Interface edits in an antibody Fv against a Streptomyces nucleoside 2-deoxyribosyltransferase

The site on this Streptomyces nucleoside 2-deoxyribosyltransferase posed a problem of mixed chemistry. Its strands and loops placed carboxylates, lysines and exposed backbone beside aromatic and aliphatic side chains, so a binder had to cover nonpolar surface while replacing the water around polar groups. All structures and binding outcomes here were predictions, with no experimental measurements behind them.

Target sequence: MSQIKVLLVGGPSFFPPEERVQFTASLTEKIKHRFGAGYEHFLHEGEYEKLDGDDIPVFVWKTRTAIAE

Starting Fv: VH: QVQLVQSGAEVKKPGASVKVSCKASGYTFTGYSMHWVRQAPGQGLEWVGWIDPKAGQAFYAQKFRGRVTMTRDTSISTAYMELSRLRSDDTAVYYCARRWKDGGRIIKALDPWGRGTLVTVSS VL: QAVLTQPPSVSGAPGQRVTISCTGSSSYIGDDSEFHWYQQLPGTAPKLLIYENNKRFSGVPDRFSGSKSGTSASLAITGLQAEDEADYYCQSMISDSGVFVFGGGTQLTVL

In silico complex, binder last:
């Protein structure tokens, strides 16, 4: 299926900028991004940002969880 | 300069539906989510949900799922909230409010707000 | 139990300092949550006052300030003026969600 280019915003300041551009199949599903010993959680909340001339959906940081077990 | 102009007051009977409009100006309508918040007389603020004005999809507070529908018309920069199967406790002022960005950075807060639309549900 | 709890009312005399608390339920409000404050003057829509715990929105006088401790927040108003008589709402988000939540509101009376 088509992948949607999205931009991850917020979260730890040391989050690698090169990992902030992601591709997802759905704007309604959370992005759980593995980073170190845990996951950074992002949601799309109807916000957009211009990137390379296109309006790119933004996923906004919500929380971090540790890796379970 | 950013403005949200809402439709006028409505009086409805129980069981009816109401559709409130919110016309935006002074910014790129499709770049910002539009939120709806209601306030019953003498009560606090209650978040209803938001719509993604570009994709047209919406997210509703659990209390309103199944009775609320949020839509938009991008050609006239207007958001809509429709509430069905109205009850007397749906009597409230319904506000639209835009997601705020500080220098392009998304803030988890709302600005500006419309003036509100009073919806009265009475038999 | 409310997700964000505010005192129903507070009062102060002109020139005094008042504070309004906003206590988050730890079941719903995480330690990384941000708090925002709105002022609602009688008969008007709310307007953003403080965002991200302690930042003043444009045009807000510096006698308004905010702070956060854990899952709770506080709004302070110094040099209280008659025009500060309004309802004040805190707002945050339920942890790991897109759900906005408001406190029950605090009615400020200037004596």
């Amino acid at each position: 299926m088509s992948q949607i280019k999205v931009l991850l915003v917020g979260g730890p300041s040391f989050f690698p900028p090169e990992e902030r551009v992601q591709f997802t199949a759905s704007l309604t599903e959370k992005i759980k991004h593995r980073f170190g010993a845990g996951y950074e959680h992002f949601l799309h909340e109807g916000e957009y940002e211009k990137l390379d001339g296109d309006d790119i959906p933004v996923f906004v940081w919500k929380t971090r969880t540790a890796i379970a077990e | 300069q950013v403005q949200l102009v809402q439709s006028g007051a409505e009086v409805k009977k129980p069981g009816a539906s109401v559709k409130v409009s919110c016309k935006a100006s002074g910014y790129t309508f499709t770049g910002y989510s539009m939120h709806w918040v209601r306030q019953a007389p003498g009560q606090g603020l209650e978040w209803v949900g938001w719509i993604d004005p570009k994709a047209g999809q919406a997210f509703y507070a659990q209390k309103f799922r199944g009775r609320v529908t949020m839509t938009r018309d991008t050609s006239i920069s207007t958001a809509y909230m429709e509430l069905s199967r109205l009850r007397s406790d749906d009597t409230a002022v319904y506000y639209c409010a835009r997601r705020w960005k500080d220098g392009g950075r998304i803030i988890k807060a709302l600005d500006p707000w419309g003036r509100g639309t009073l919806v009265t549900v009475s038999s | 139990q409310a997700v964000l709890t505010q005192p129903p009312s507070v009062s102060g005399a002109p020139g005094q300092r008042v504070t309004i608390s906003c206590t988050g339920s730890s079941s719903y409000i995480g330690d990384d949550s941000e708090f925002h404050w709105y002022q609602q003057l009688p008969g008007t829509a709310p307007k953003l006052l403080i965002y991200e715990n302690n930042k003043r929105f444009s045009g807000v006088p510096d006698r308004f300030s905010g702070s956060k401790s854990g899952t709770s927040a506080s709004l302070a108003i110094t040099g209280l003026q008659a025009e500060d008589e309004a309802d004040y709402y805190c707002q945050s988000m339920i942890s790991d969600s897109g759900v906005f939540v408001f406190g029950g509101g605090t009615q400020l009376t200037v004596l």

Numbering ran sequentially along each chain and followed no antibody scheme. Binder residues are marked VH or VL, and residues without a chain label belong to the target. A script chose the edits, and each variant was compared with the incumbent, the best design up to that point.

In the starting model, the three VH loops gathered around the target segment from His44 to Tyr48, while VL reached Lys30 and the strand from Trp61 to Thr63.

Variant 1. Binding was evaluated for VL Met93Glu, which was predicted to hurt it. The CDR-L3 methionine had only grazed Glu45 and Lys62, and the glutamate variant could not be placed reliably on the target. An added negative charge near Glu45 may have outweighed any attraction to Lys62.

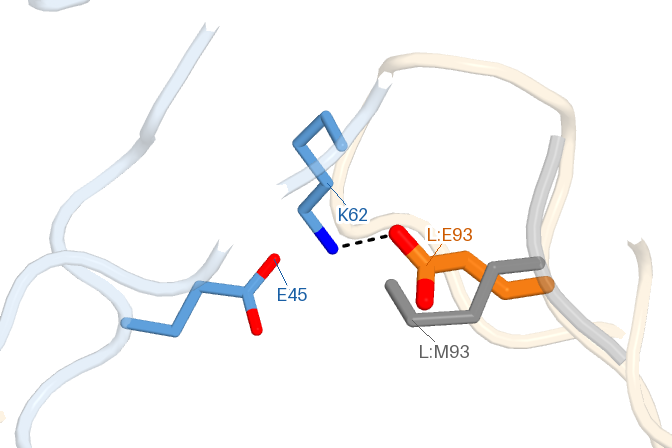
VL Met93Glu is shown near Glu45 and Lys62, with the old side chain gray, the new one orange and target residues blue. The close-ups each come from a single predicted structure, whose polar contacts are dashed; only those that persist from model to model count as bonds in the text.

Variant 2. For VH Tyr32Asp, the modelled interface bound worse. The CDR-H1 tyrosine had made marginal contact with Gly46 and Glu47, and no dependable complex emerged after the edit. Repulsion from Glu47, or loss of the ring's support for the loop, could have been responsible.

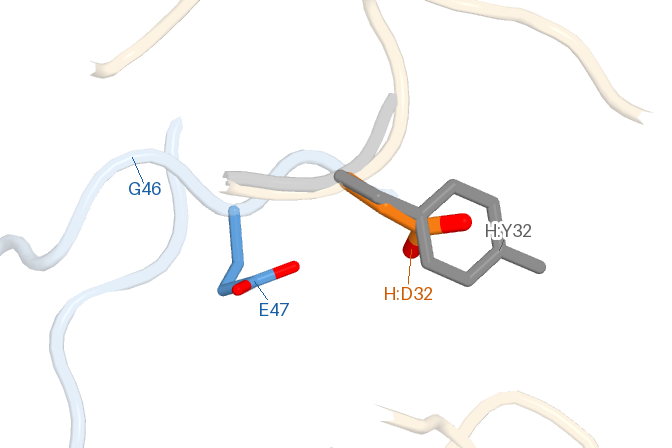
VH Tyr32Asp is laid onto the earlier design's pose beside Gly46 and Glu47.

Variant 3. VH Gly31Leu made no appreciable difference to predicted binding. This CDR-H1 position kept its main-chain hydrogen bond with Tyr48, and the leucine added packing against Tyr48 and Asp55. Elsewhere, VL Ser97 lost its backbone hydrogen bond to Lys62, and VH Arg99 came near that like-charged lysine, possibly offsetting the new packing. The starting design remained the incumbent.

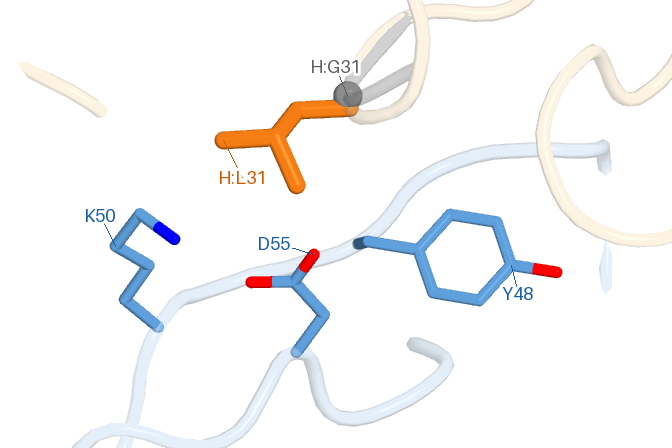
VH Gly31Leu is shown with Tyr48, Lys50 and Asp55.

Variant 4. Binding was computed for VH Arg99His, which hurt it severely. The CDR-H3 arginine had formed salt bridges with Glu45 and Glu47 and lain against the latter. The variant had no reliable binding geometry. Histidine, shorter and mostly neutral, was presumably unable to satisfy the pair of carboxylates.

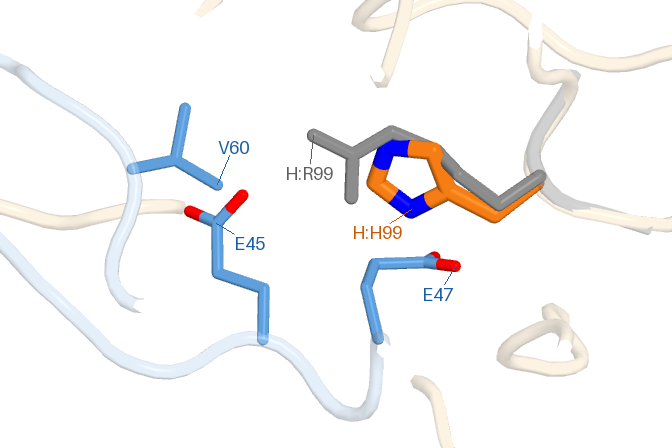
VH Arg99His is laid onto the earlier design's pose near Glu45, Glu47 and Val60.

Variant 5. With VH Gly31Leu and VH Gln57Ile together, the interface was predicted to bind far better. In CDR-H2, the glutamine had skimmed Leu27, Thr28 and His44, whereas isoleucine packed against Leu27 and Thr28, a nonpolar match for that target loop. The leucine contacts and the changes around Lys62 repeated those of variant 3. That comparison pointed to the isoleucine as necessary for the gain, but did not show whether it sufficed alone. Both edits entered the new incumbent.

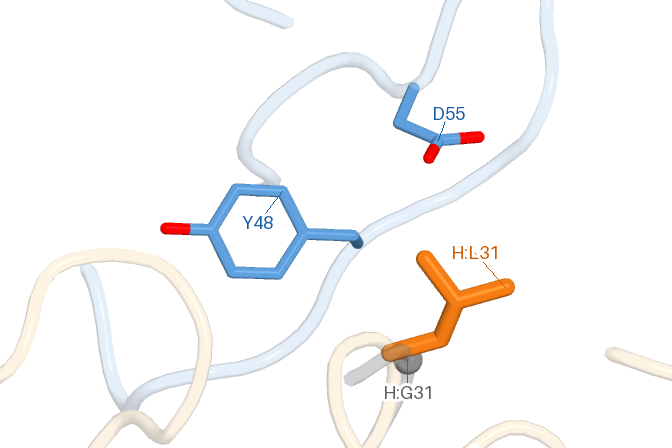
VH Gly31Leu is shown with Tyr48 and Asp55.

Variant 6. VH Lys54Arg with VL Asp96Leu impaired predicted binding. In CDR-H2, arginine reproduced the lysine's packing against Tyr48 and Asp55 and its salt bridge to Asp55. In CDR-L3, leucine rested on Thr63 as aspartate had. These contacts did not explain the decline, and neither edit could be singled out.

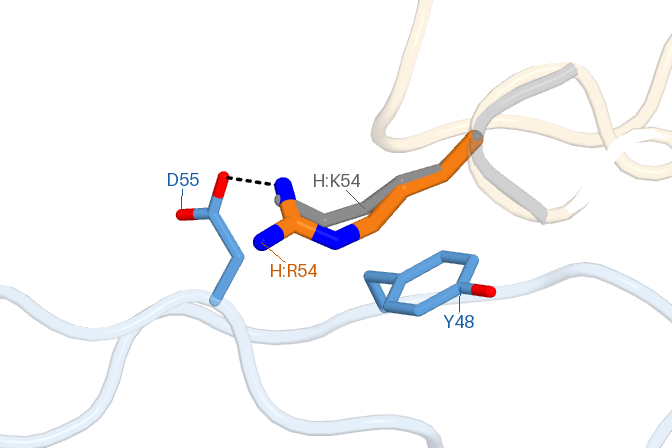
VH Lys54Arg is shown with Tyr48 and Asp55.

Variant 7. Binding was modelled for VH Asp52Ser, which helped it. The CDR-H2 aspartate had hydrogen-bonded to His44 and Tyr48 and touched Gly46 and Tyr48, while serine kept only the Gly46 contact. VH Ser33 also lost its main-chain bond with Gly46, but VL Ser97 regained its bond to Lys62, and VH Arg99 no longer lay close to that lysine. A small neutral residue may have been cheaper to bury against this acidic segment. The edit was carried forward.

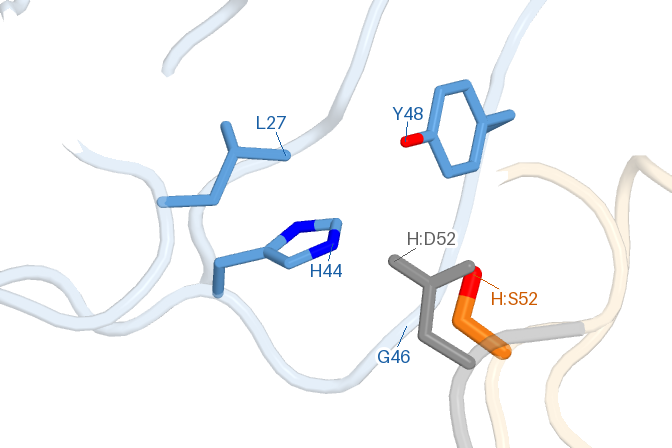
VH Asp52Ser is shown with Leu27, His44, Gly46 and Tyr48.

Variant 8. For VH Ser33Asn with VH Trp50Arg, the computed interface bound far worse. The CDR-H1 serine had sat against Gly46 and hydrogen-bonded to Glu47 through both backbone and side chain, and the CDR-H2 tryptophan had covered Glu45 and Gly46. No trustworthy complex was obtained. Crowding near Gly46 and loss of aromatic packing were both plausible, and the paired edits left them unresolved.

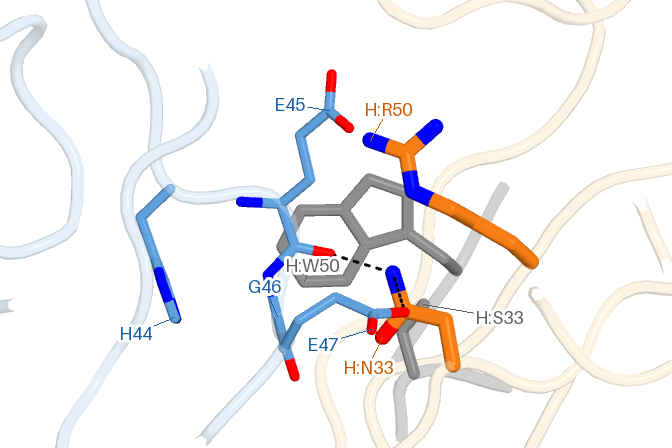
VH Ser33Asn and VH Trp50Arg are shown with His44, Glu45, Gly46 and Glu47.

Variant 9. VH Leu31Lys greatly impaired predicted binding. Leucine had packed against Tyr48 and Asp55 while its backbone paired with Tyr48, and lysine left the binder's placement uncertain. Despite the nearby aspartate, a flexible charged chain appeared to be a poor substitute for branched nonpolar bulk.

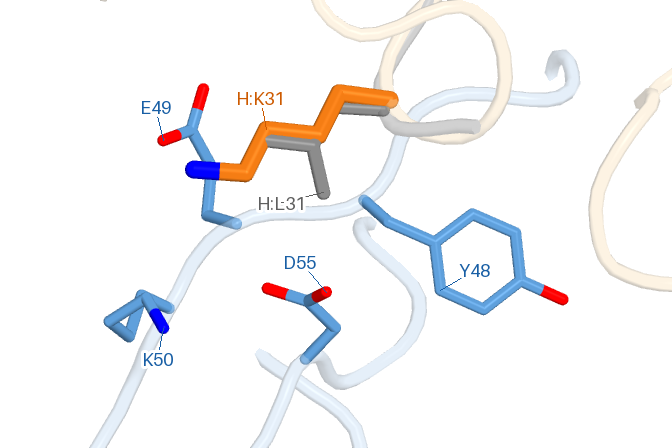
VH Leu31Lys is shown with Tyr48, Glu49, Lys50 and Asp55.

Variant 10. Binding was evaluated for VH Lys101Arg, which was predicted to help it. The CDR-H3 arginine retained the salt bridge to Glu47 and the hydrogen bond to the Tyr48 backbone, but not the lysine's packing against Glu47. VH Arg99 lost its own bridge to Glu47, and VH Ile106 lost contact with Val60. The guanidinium may have offered better bonding geometry, although the contacts alone did not account for the gain. This variant became the incumbent.

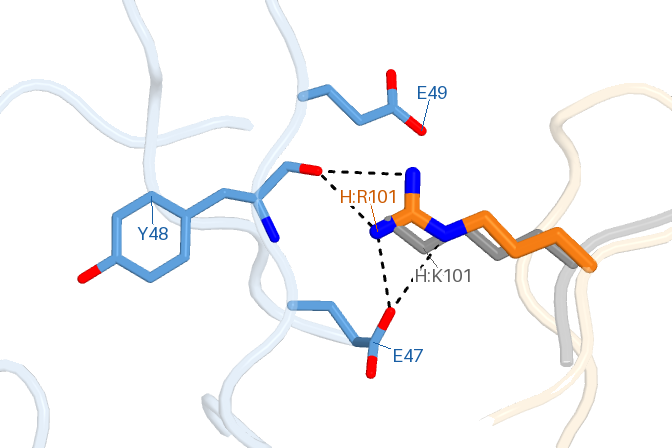
VH Lys101Arg is shown with Glu47, Tyr48 and Glu49.

Variant 11. For VH Trp50Val, the modelled interface bound worse. The indole had lain across Glu45 and Gly46, whereas valine scarcely reached Glu45. Hydrophobicity alone seemed insufficient, perhaps because the backbone exposed at a glycine is best covered by a broad, flat ring.

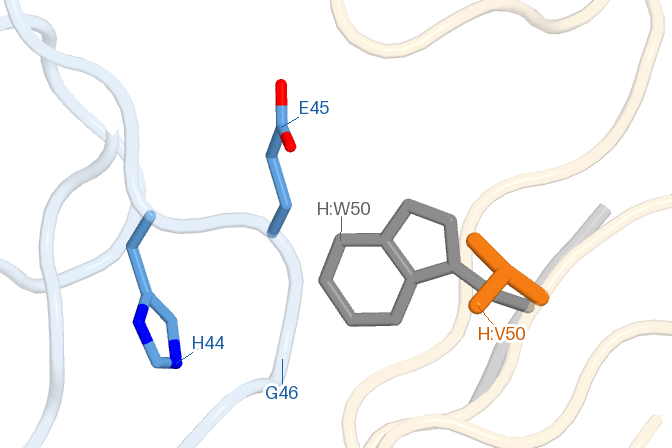
VH Trp50Val is shown with His44, Glu45 and Gly46.

Variant 12. VL Asp96Arg was expected to impair binding. In this incumbent the aspartate formed a salt bridge with Lys30, which the charge reversal removed while preserving contact with Thr63. VL Asp32 also lost its packing against Trp61 and its hydrogen bond to Thr63. New contact between VH Trp50 and His44 apparently did not compensate.

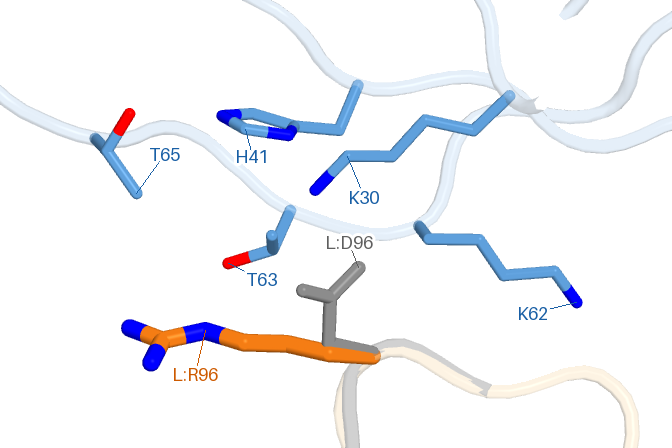
VL Asp96Arg is shown with Lys30, His41, Lys62, Thr63 and Thr65.

Variant 13. Binding was computed for VL Ser97Gly with VL Gly98Asn, which together hurt it. The first CDR-L3 position kept its backbone bond to Lys62. The second, formerly in faint contact with Leu43, Glu45 and Lys62, gained a hydrogen bond to the His44 backbone, while VL Asp32 lost its bond to Thr63. Moving the glycine may have altered the loop's preferred shape, but neither edit was tested alone.

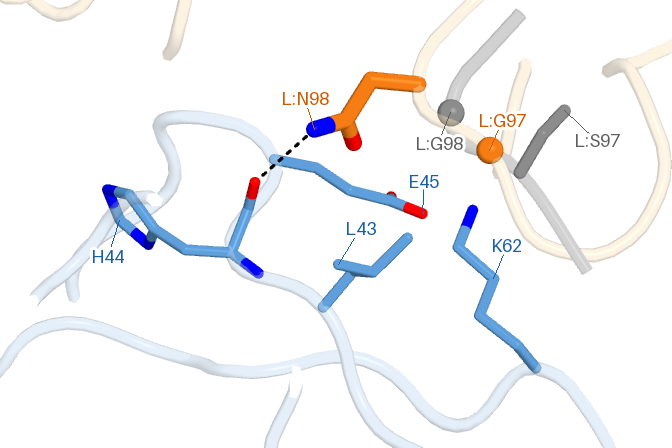
VL Ser97Gly and VL Gly98Asn are shown with Leu43, His44, Glu45 and Lys62.

Variant 14. With VH Arg99Glu and VH Ile106Leu, the interface was predicted to bind far worse. The arginine had bridged to Glu45 and leaned on Glu47, and the isoleucine, also in CDR-H3, had packed against Glu47 and Val58. The variant adopted no dependable orientation. Placing a carboxylate beside two glutamates was a likely cause, consistent with variant 4, though the leucine could also have contributed.

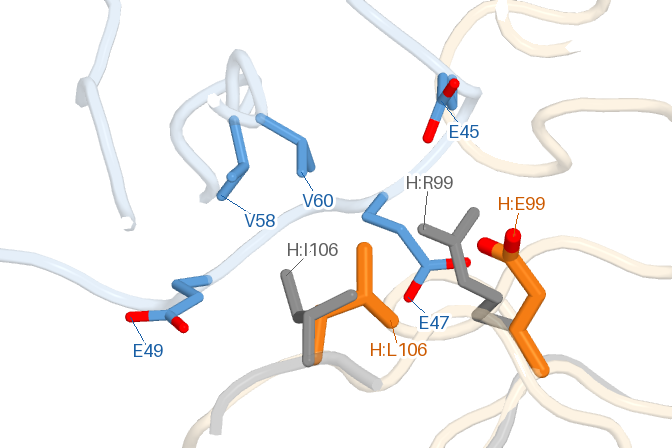
VH Arg99Glu and VH Ile106Leu are laid onto the earlier design's pose near Glu45, Glu47, Glu49, Val58 and Val60.

Variant 15. VH Trp50Gln impaired modelled binding. Glutamine exchanged the ring's packing over Glu45 and Gly46 for a hydrogen bond to the Glu45 backbone, and VH Ser52 gained one to the Gly46 backbone. Taken with the valine result, this suggested that broad coverage mattered more here than added polar bonds.

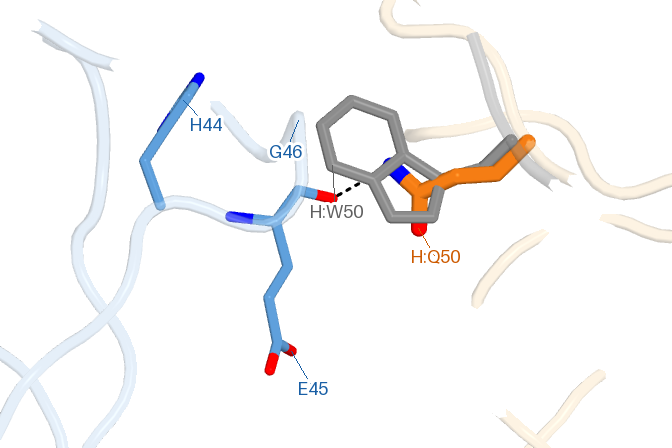
VH Trp50Gln is shown with His44, Glu45 and Gly46.

Variant 16. Binding was modelled for VH Leu31Gly, which hurt it greatly. The main-chain bond with Tyr48 survived, but packing against Tyr48 and Asp55 disappeared. VH Ser33 recovered its backbone bond with Gly46, VH Trp50 reached His44 and VH Ile106 reached Val60, evidently without making up the loss. Since adding leucine had been neutral in variant 3, its value appeared to depend on the other edits now present.

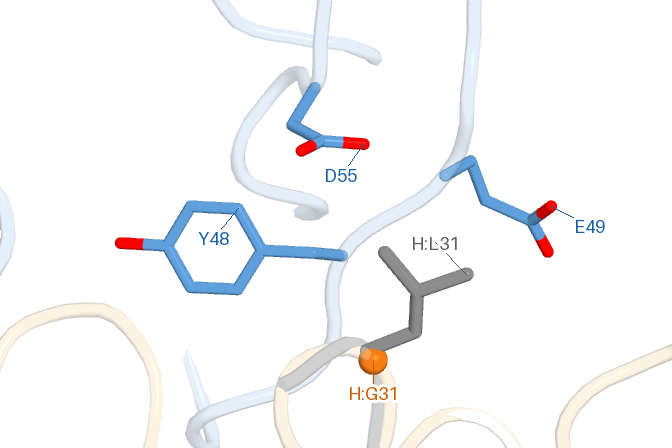
VH Leu31Gly is shown with Tyr48, Glu49 and Asp55.

Variant 17. For VH Ser33Arg, the computed interface bound far worse. Serine had fitted against Gly46 and hydrogen-bonded to Glu47, and the arginine variant could not be positioned with confidence. Its charge suited the neighbouring glutamates, so excess size was the likelier cause, in keeping with variant 8.

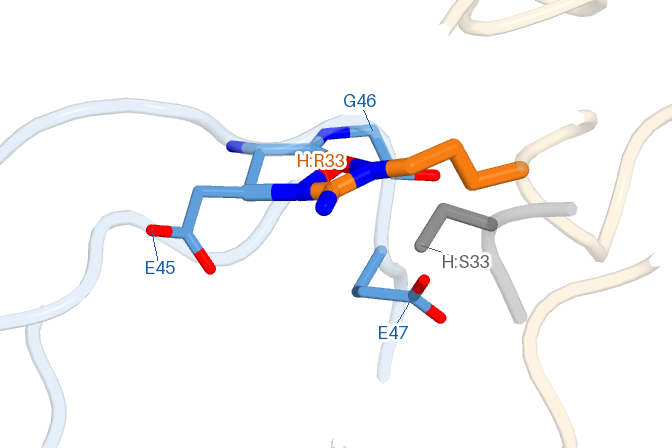
VH Ser33Arg is shown with Glu45, Gly46 and Glu47.

The best design overall was variant 10, which carried VH Gly31Leu, VH Asp52Ser, VH Gln57Ile and VH Lys101Arg with an unchanged VL. It was predicted to bind far better than the starting design, and its interface was modelled with confidence.

Final Fv: VH: QVQLVQSGAEVKKPGASVKVSCKASGYTFTLYSMHWVRQAPGQGLEWVGWISPKAGIAFYAQKFRGRVTMTRDTSISTAYMELSRLRSDDTAVYYCARRWRDGGRIIKALDPWGRGTLVTVSS VL: QAVLTQPPSVSGAPGQRVTISCTGSSSYIGDDSEFHWYQQLPGTAPKLLIYENNKRFSGVPDRFSGSKSGTSASLAITGLQAEDEADYYCQSMISDSGVFVFGGGTQLTVL

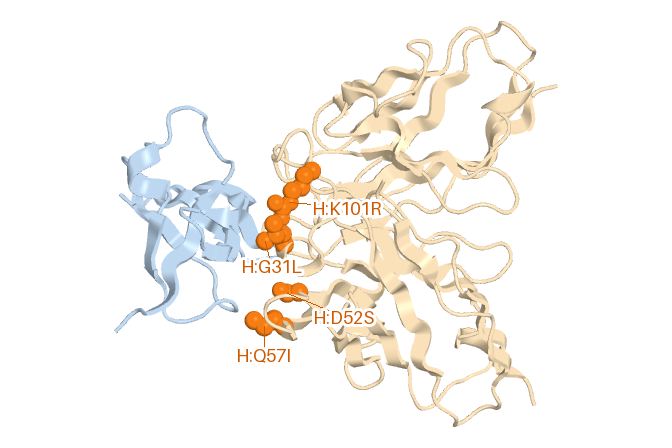
The whole final complex is shown with the target pale blue, the binder pale orange and the side chains that differ from the start as orange spheres.

The predictions favored a binder centred on the target segment from Glu45 to Tyr48, with arginines at VH 99 and VH 101 meeting Glu45 and Glu47. Around Gly46 they favored small neutral serines at VH 33 and VH 52 beside a broad aromatic ring at VH 50. On the flanks they preferred branched nonpolar residues in combination, VH Leu31 against Tyr48 and VH Ile57 against Leu27. In VL they favored an acid at position 96 facing Lys30, together with the existing Ser-Gly pair after it. They disfavored acids at VH 32 or VL 93, bulk at VH 33, lysine at VH 31, and loss of either the ring at VH 50 or the positive charge at VH 99.